Minibinder design against a YwqK family antitoxin

The starting design was a helical minibinder of 87 residues, modelled with its second and third helices lying against the strands and adjoining loops of a toxin-antitoxin system YwqK family antitoxin from Alphaproteobacteria.

Target sequence: MKIKNLVFIILFLNSCSNEEVRQENLRYKEGIAYIIGTADPFTGKAISQKNGKFIITFENGLRDGKTERYWTNGRLRLREYYKLGKLDGLHEMFYANGQIEMKINYINDKITNTAEWYHSNGKLSKKSIYEDGKAISIECFDKLGTKYEPSKRGLCLN

Starting binder sequence: MKEVKELLKKAKELRKKYPDDLARQEAYLFEFFYDLVRLLLGEVIDSDDIDYFMDQVLEALDEGKDLEEIKEIYEKFKKKLEKKKKK

Structure prediction before any mutation:
């Protein structure tokens, strides 16, 4: 069996966005992902099971579509969306107990409107308002819901 | 020891790359540290322990504490995880 025929079959299947590879079988050249030993930018899903399931979706070697990461207990840890290698859509992180940790909206790598962080007990820990991609308002709340002042650098450390 | 240096290096890198996006800096730093902990200690079962440690590190950095003070925080964190780790 000739290697060229196998590569042709793989590339044909990739037009259906069904190719799955292990993340360790990717290499990056100038920020573009390739399967080791191939010349075409990767399209498909790159999966790791090393530290819980971790799935990255690629189009033409760039992150495009959904990225998901799971705790080893099978619960979602991270979900985010990319267009052409840039964050675009909802970025969510979750605690291992299933509670939302963080929600941030992005358009073309730029934060829009609000970003919210939560304590593992479900109470709000930080709310930020963004204008032109910069935080213009930061509110911090402790685990009891009591508002307090952010640090000098705008961090909520309680 | 190497872990704390890697964490600080990542924090500086993120600050340079995303100077106006504090939320991304924090999220990426937490994700980086989570991966680092799993490589060293296995799976961390209680994410509150991770959050507590990262909060203390971020506070220490904000207060200008030195590397040795941050290493002490990290060593306390490691001891807490080892007591909780299932055999």
């Amino acid at each position: 069996m000739k290697i060229k025929n196998l590569v042709f079959i793989i590339l044909f299947l990739n037009s259906c966005s069904n190719e799955e590879v292990r993340q360790e079988n990717l290499r990056y050249k100038e920020g573009i992902a390739y399967i080791i030993g191939t010349a075409d930018p990767f399209t498909g899903k790159a999966i790791s099971q090393k530290n819980g399931k971790f799935i990255i979706t690629f189009e033409n070697g760039l992150r495009d579509g959904k990225t998901e990461r799971y705790w080893t207990n099978g619960r979602l840890r991270l979900r985010e969306y990319y267009k052409l290698g840039k964050l675009d859509g909802l970025h969510e992180m979750f605690y291992a107990n299933g509670q939302i940790e963080m929600k941030i909206n992005y358009i073309n790598d730029k934060i829009t409107n609000t970003a919210e962080w939560y304590h593992s007990n479900g109470k709000l820990s930080k709310k930020s308002i963004y204008e032109d991609g910069k935080a213009i308002s930061i509110e911090c709340f402790d685990k009891l819901g009591t508002k307090y002042e952010p640090s000098k650098r705008g961090l909520c450390l309680n | 020891m190497k872990e704390v240096k890697e964490l600080l290096k990542k924090a500086k890198e993120l600050r340079k790359k995303y100077p106006d996006d504090l939320a991304r800096q924090e999220a990426y730093l937490f994700e980086f540290f989570y991966d680092l902990v799993r490589l060293l200690l296995g799976e961390v079962i209680d994410s509150d322990d991770i959050d507590y440690f990262m909060d203390q590190v971020l506070e220490a950095l904000d207060e200008g504490k030195d590397l040795e003070e941050i290493k002490e925080i990290y060593e306390k964190f490691k001891k807490k995880l080892e007591k909780k780790k299932k055999k």

On binder helix 2, R24 paired with target D109, E31 and D35 formed salt bridges with target R69, and Y34 rested on target W71. On helix 3, S47 and D51 met target Y95, while E59 and D62 reached target L157 and R153, respectively. All structures and binding outcomes here were computed, not measured. Each candidate was made from and compared with the parent, meaning the best design at that point.

Candidate 1. With D21N, predicted binding deteriorated relative to the parent. Binder D21, in the loop before helix 2, had rested against target I111, but the variant could not be placed on the target with confidence. Asparagine keeps the size of aspartate while removing its charge, and a contact with nonpolar isoleucine did not explain why that mattered. The parent was kept.

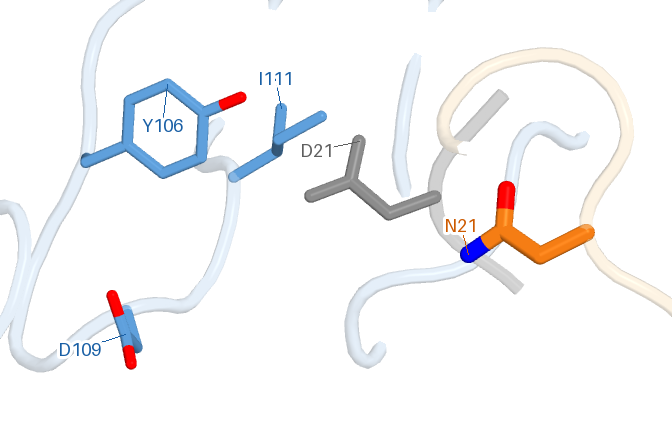
D21N laid onto the parent's pose, with the old side chain in gray, the new one in orange and target Y106, D109 and I111 in blue. In every panel, a dashed line is a polar contact in that particular model; only those that persist from model to model count as bonds in the text.

Candidate 2. Under D35E, interaction with the target was predicted to be disfavoured. Binder D35 on helix 2 had formed a salt bridge with target R69, and no reliable binding arrangement emerged for the variant. Glutamate carries the same charge on a longer side chain, so reach may have mattered as well as charge. The substitution was dropped.

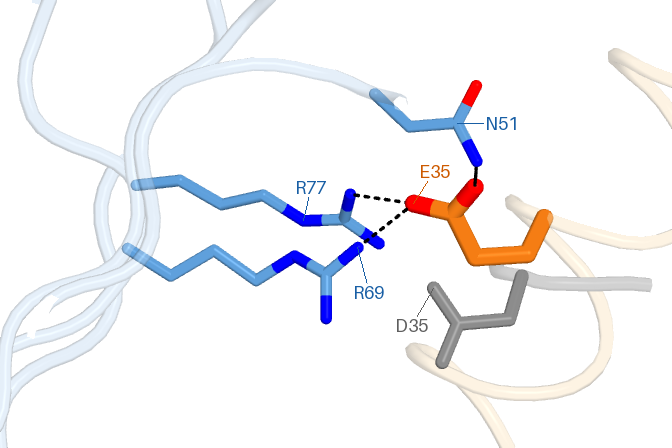
D35E beside target N51, R69 and R77.

Candidate 3. Introduced into the binder, R38I gave an improved predicted affinity. R38 on helix 2 had leaned on target N51 and hydrogen-bonded to its backbone, whereas isoleucine settled against target W71. Binder F30 also gained contact with target W117, and binder V44 with target A96. A compact hydrophobic side chain probably suited the tryptophan ring better than a long, charged one suited the neighbouring loop. R38I was carried forward.

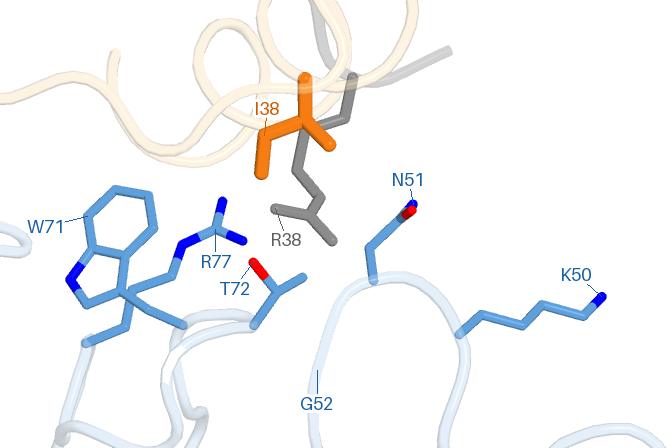
R38I among target K50, N51, W71, T72 and R77.

Candidate 4. The computed binding call for E59I was essentially no change. Binder E59 on helix 3 had touched target L155 in this parent, and isoleucine touched target L157 instead. The recent contacts of binder F30 and V44 disappeared, as did a salt bridge between binder D48 and target K143. Those losses may have offset any benefit from pairing isoleucine with leucine. The parent stayed in place.

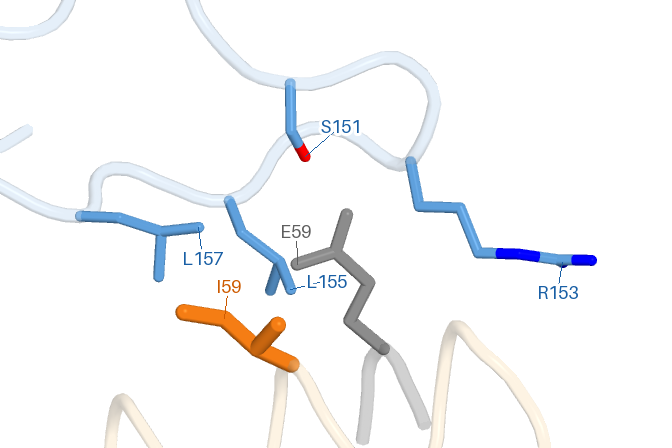
E59I near target S151, R153, L155 and L157.

Candidate 5. The binder with D21V was predicted to underperform the parent by a wide margin. The loop aspartate had lain against target I111, while the valine variant had no dependable placement. Valine might seem a natural partner for isoleucine, but its branched, nonpolar side chain may have suited the turn into helix 2 less well than a small polar one. It was not retained.

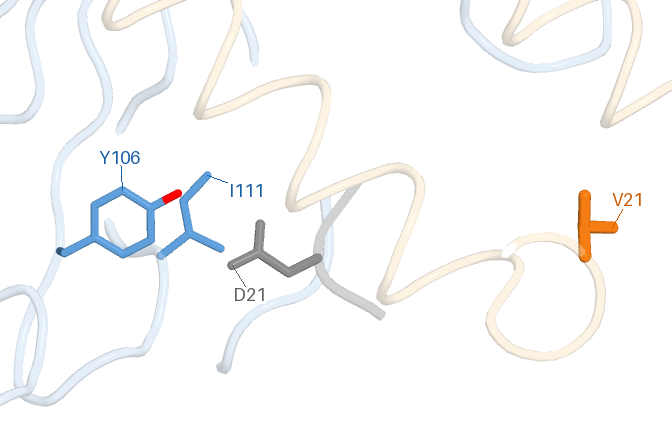
D21V laid onto the parent's pose, beside target Y106 and I111.

Candidate 6. With R24K, modelled binding deteriorated sharply. Binder R24 on helix 2 had rested on target Y106 and held target D109 through both a salt bridge and a hydrogen bond to its backbone. The variant's position was too uncertain for contacts to be assigned. Lysine preserves the positive charge but lacks the flat, branched end of arginine, which probably allowed these interactions to form together. R24 was kept.

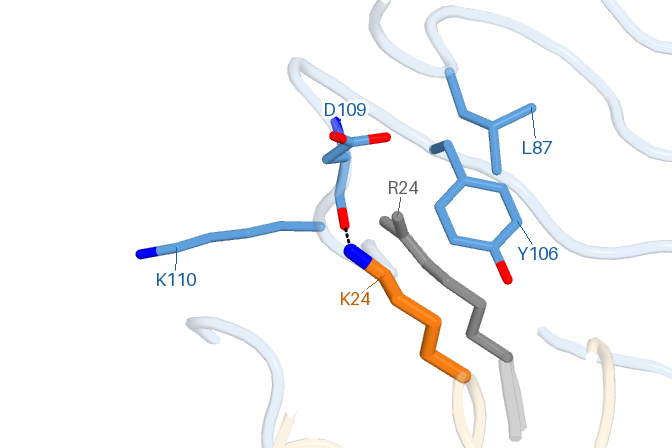
R24K with target L87, Y106, D109 and K110.

Candidate 7. Under D21N, now on the parent carrying R38I, the predicted interaction was strongly disfavoured. Binder D21 had still contacted target I111, and the asparagine variant again lacked a trustworthy placement. The new packing at the other end of helix 2 evidently did not make this loop substitution tolerable, and the parent was unchanged.

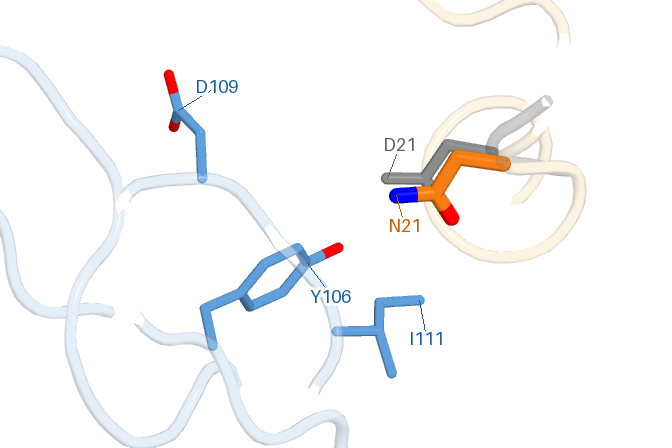
D21N next to target Y106, D109 and I111.

Candidate 8. Introduced into the same parent, D35E compromised the expected affinity. Binder D35 by now bridged both R69 and R77 on the target's strands, whereas the glutamate variant could not be positioned reliably. The repeated loss suggested that the shorter acid fitted this basic patch better. D35 remained.

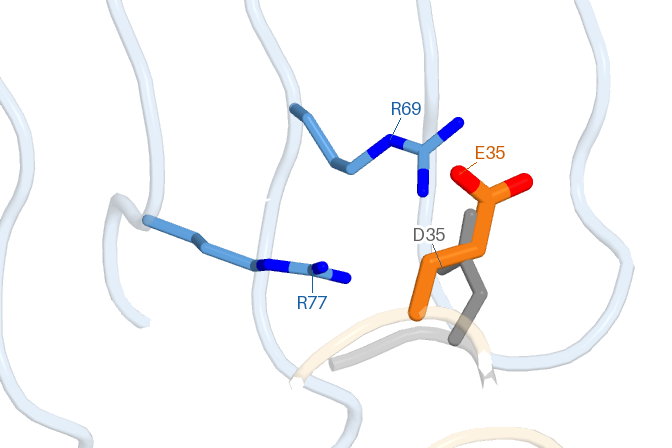
D35E with target R69 and R77.

Candidate 9. The computed binding call for D55Y was a gain. Binder D55 on helix 3 had touched only target L157, while tyrosine spread across target L155, C156 and L157. A broad aromatic ring plausibly covered this hydrophobic stretch of loop better than a small acid. On helix 2, A23 gained contact with target Y130, A27 met target W117, and R24 added a hydrogen bond to target Y106, although binder E59 left target L155. D55Y joined R38I in the parent.

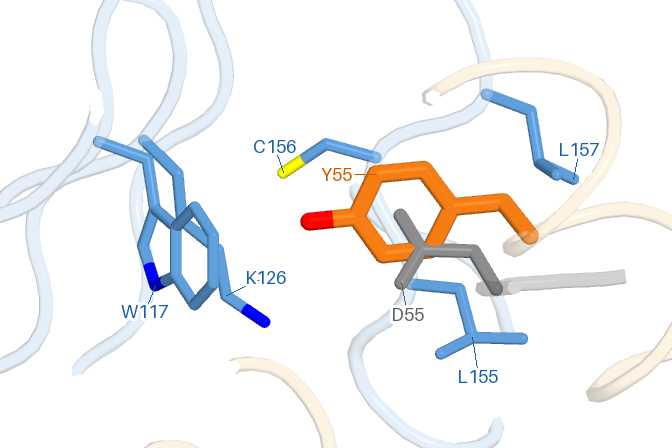
D55Y among target W117, K126, L155, C156 and L157.

Candidate 10. The binder with D62W underperformed the parent in predicted binding. D62 on helix 3 had formed a salt bridge with target R153, and tryptophan kept the contact without the charge pairing. Binder E59 gained a hydrogen bond to target S151 and binder R24 reached target L87, but packing by binder A27, E31 and V44 against target W117, L78 and W71, respectively, was lost. Added bulk seemed a poor exchange for an acid opposite this arginine. The substitution was discarded.

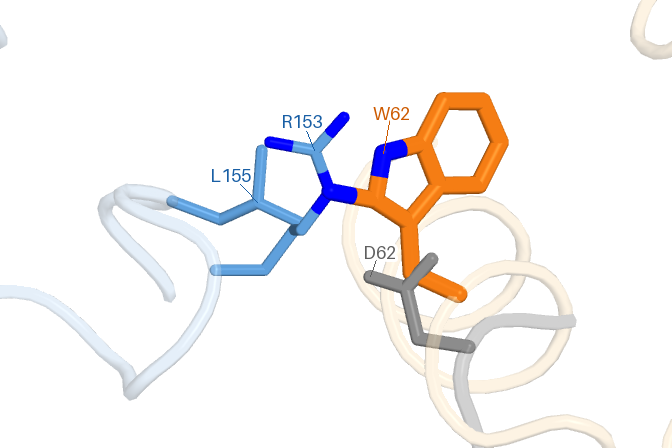
D62W beside target R153 and L155.

Candidate 11. With A23D, predicted binding improved. Binder A23, near the start of helix 2, had touched target I104 and Y130, with its backbone hydrogen-bonded to the latter. Aspartate kept the Y130 interactions, lay against target A115, and added hydrogen bonds to target W117, S128 and Y130 and a salt bridge to target K126. These strand residues offered donors and a positive charge that alanine's methyl group could not use. That probably outweighed the contacts lost by binder D48 and Y52 on helix 3. A23D was carried forward.

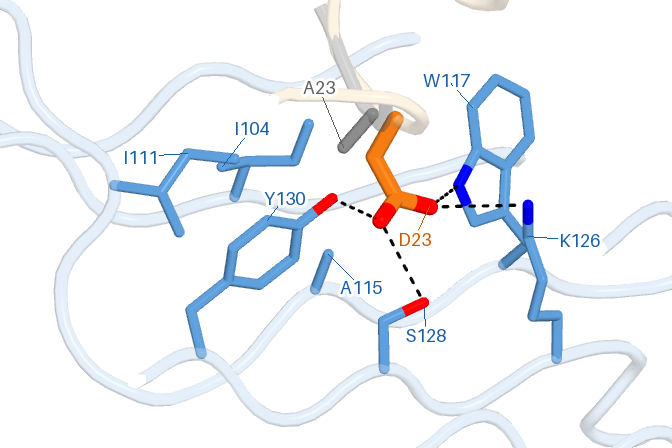
A23D surrounded by target I104, A115, W117, K126, S128 and Y130.

Candidate 12. Under R24K, on the parent that now included D55Y and A23D, the modelled interaction was disfavoured. This time the contacts could be read. Binder K24 still rested on target Y106, but lost arginine's hydrogen bond to that residue, along with the salt bridge and backbone hydrogen bond to target D109. Positive charge alone appeared insufficient, and the parent was kept.

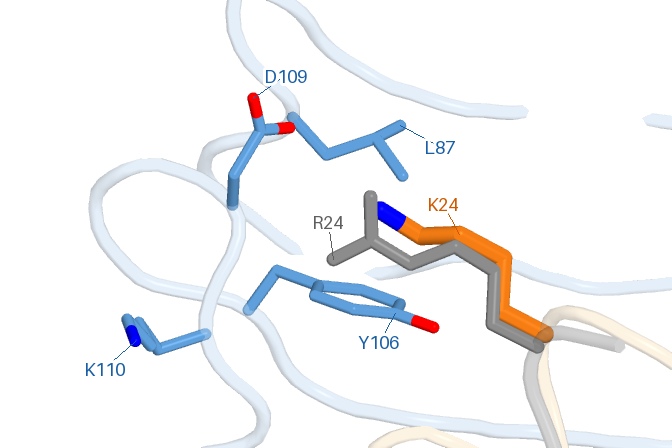
R24K near target L87, Y106, D109 and K110.

Candidate 13. Introduced together, D21N/L39E/E59K gave an improved predicted affinity. In the binder loop, N21 kept the contact with target I111 and added target Y130. On helix 2, L39 had made no consistent contact and E39 only grazed target N51, while on helix 3, K59 lay against target L157 as E59 had. Binder L22 gained packing on target G154 and L155, binder Y55 left target L155, and the backbones of binder L22 and D23 lost their hydrogen bonds to target Y130. No single substitution could be credited. D21N alone had fared badly in earlier parents, so either its effect depended on the surrounding sequence or its companions compensated. All three were carried forward.

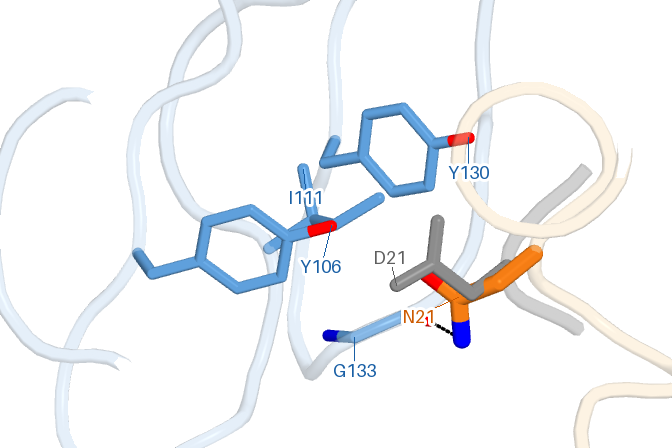
D21N with target Y106, I111, Y130 and G133.

Candidate 14. The computed binding call for R24K on this new parent was a loss. Like arginine, binder K24 contacted target Y106 and hydrogen-bonded to the backbone of target D109, but the salt bridge was absent. New contacts from binder V44 to target T72 and N73 apparently did not compensate. The missing salt bridge, shared with candidate 12, was the likeliest cause. R24 stayed.

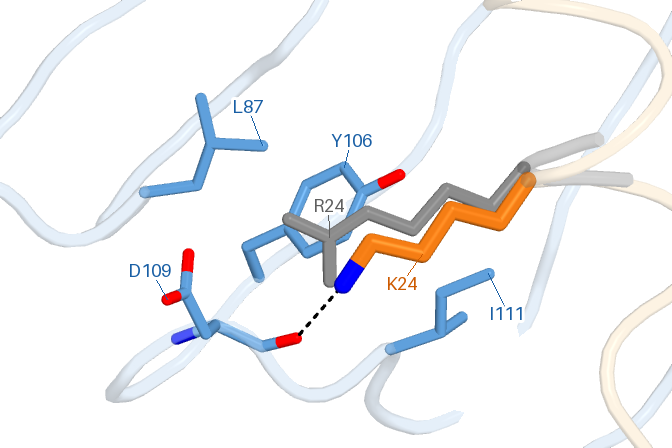
R24K beside target L87, Y106, D109 and I111.

Candidate 15. The binder with R24K/F30I/S47G was predicted to fall far short of the parent. K24 again lacked the salt bridge to target D109. On helix 2, I30 kept phenylalanine's contact with target W117 and added target M93, while on helix 3, G47 only brushed target Y95 and S120 where serine had packed against Y95. Binder Y34 shifted from target E101 to R77 and binder Y55 gained loop contacts, but binder V44 and L58 lost target W71 and L155, respectively. Removing an aromatic ring or placing flexible glycine in a helix may have deepened the loss seen with R24K alone, though neither was tested separately. The candidate was dropped.

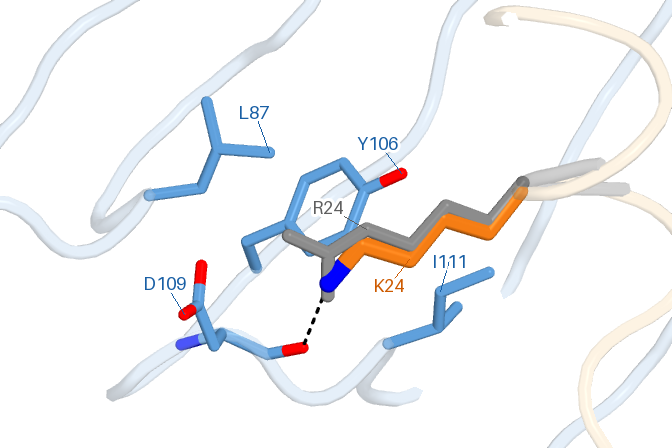
R24K among target L87, Y106, D109 and I111.

The best design overall was candidate 13, which carried D21N/A23D/R38I/L39E/D55Y/E59K. Its predicted binding was far better than that of the starting design, and its interface was modelled with confidence.

Final binder sequence: MKEVKELLKKAKELRKKYPDNLDRQEAYLFEFFYDLVIELLGEVIDSDDIDYFMYQVLKALDEGKDLEEIKEIYEKFKKKLEKKKKK

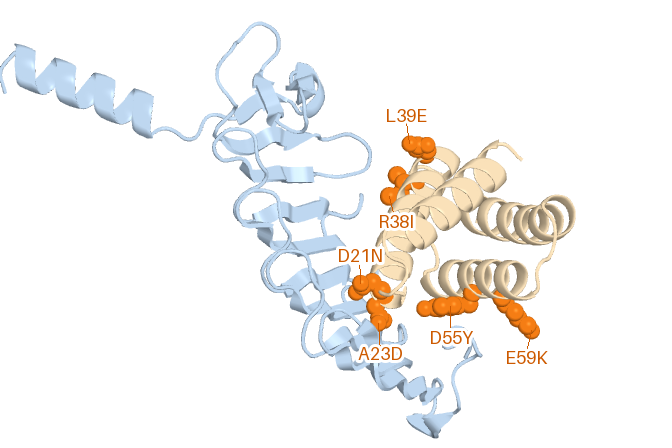
The whole final complex, with the target in pale blue, the binder in pale orange and side chains that differ from the start as orange spheres.

For this target, the predictions favoured closely matched charges along binder helix 2: aspartate at 23 for target K126, W117, S128 and Y130, arginine at 24 for target Y106 and D109, and aspartate at 35 for target R69 and R77. They also favoured hydrophobic cover, with isoleucine at binder position 38 against target W71 and tyrosine at 55 against the target loop around L157, plus an acid at 62 opposite target R153. Binder F30, E31, Y34, S47 and D51 also lined the interface but were never varied alone. Position 59 tolerated acidic, hydrophobic and basic side chains, while position 21 preferred a small polar one, with asparagine accepted only in combination. The substitutions to avoid, by these predictions, were valine at 21, tryptophan at 62, and the seemingly conservative lysine at 24 and glutamate at 35, which preserved charge but changed shape and reach.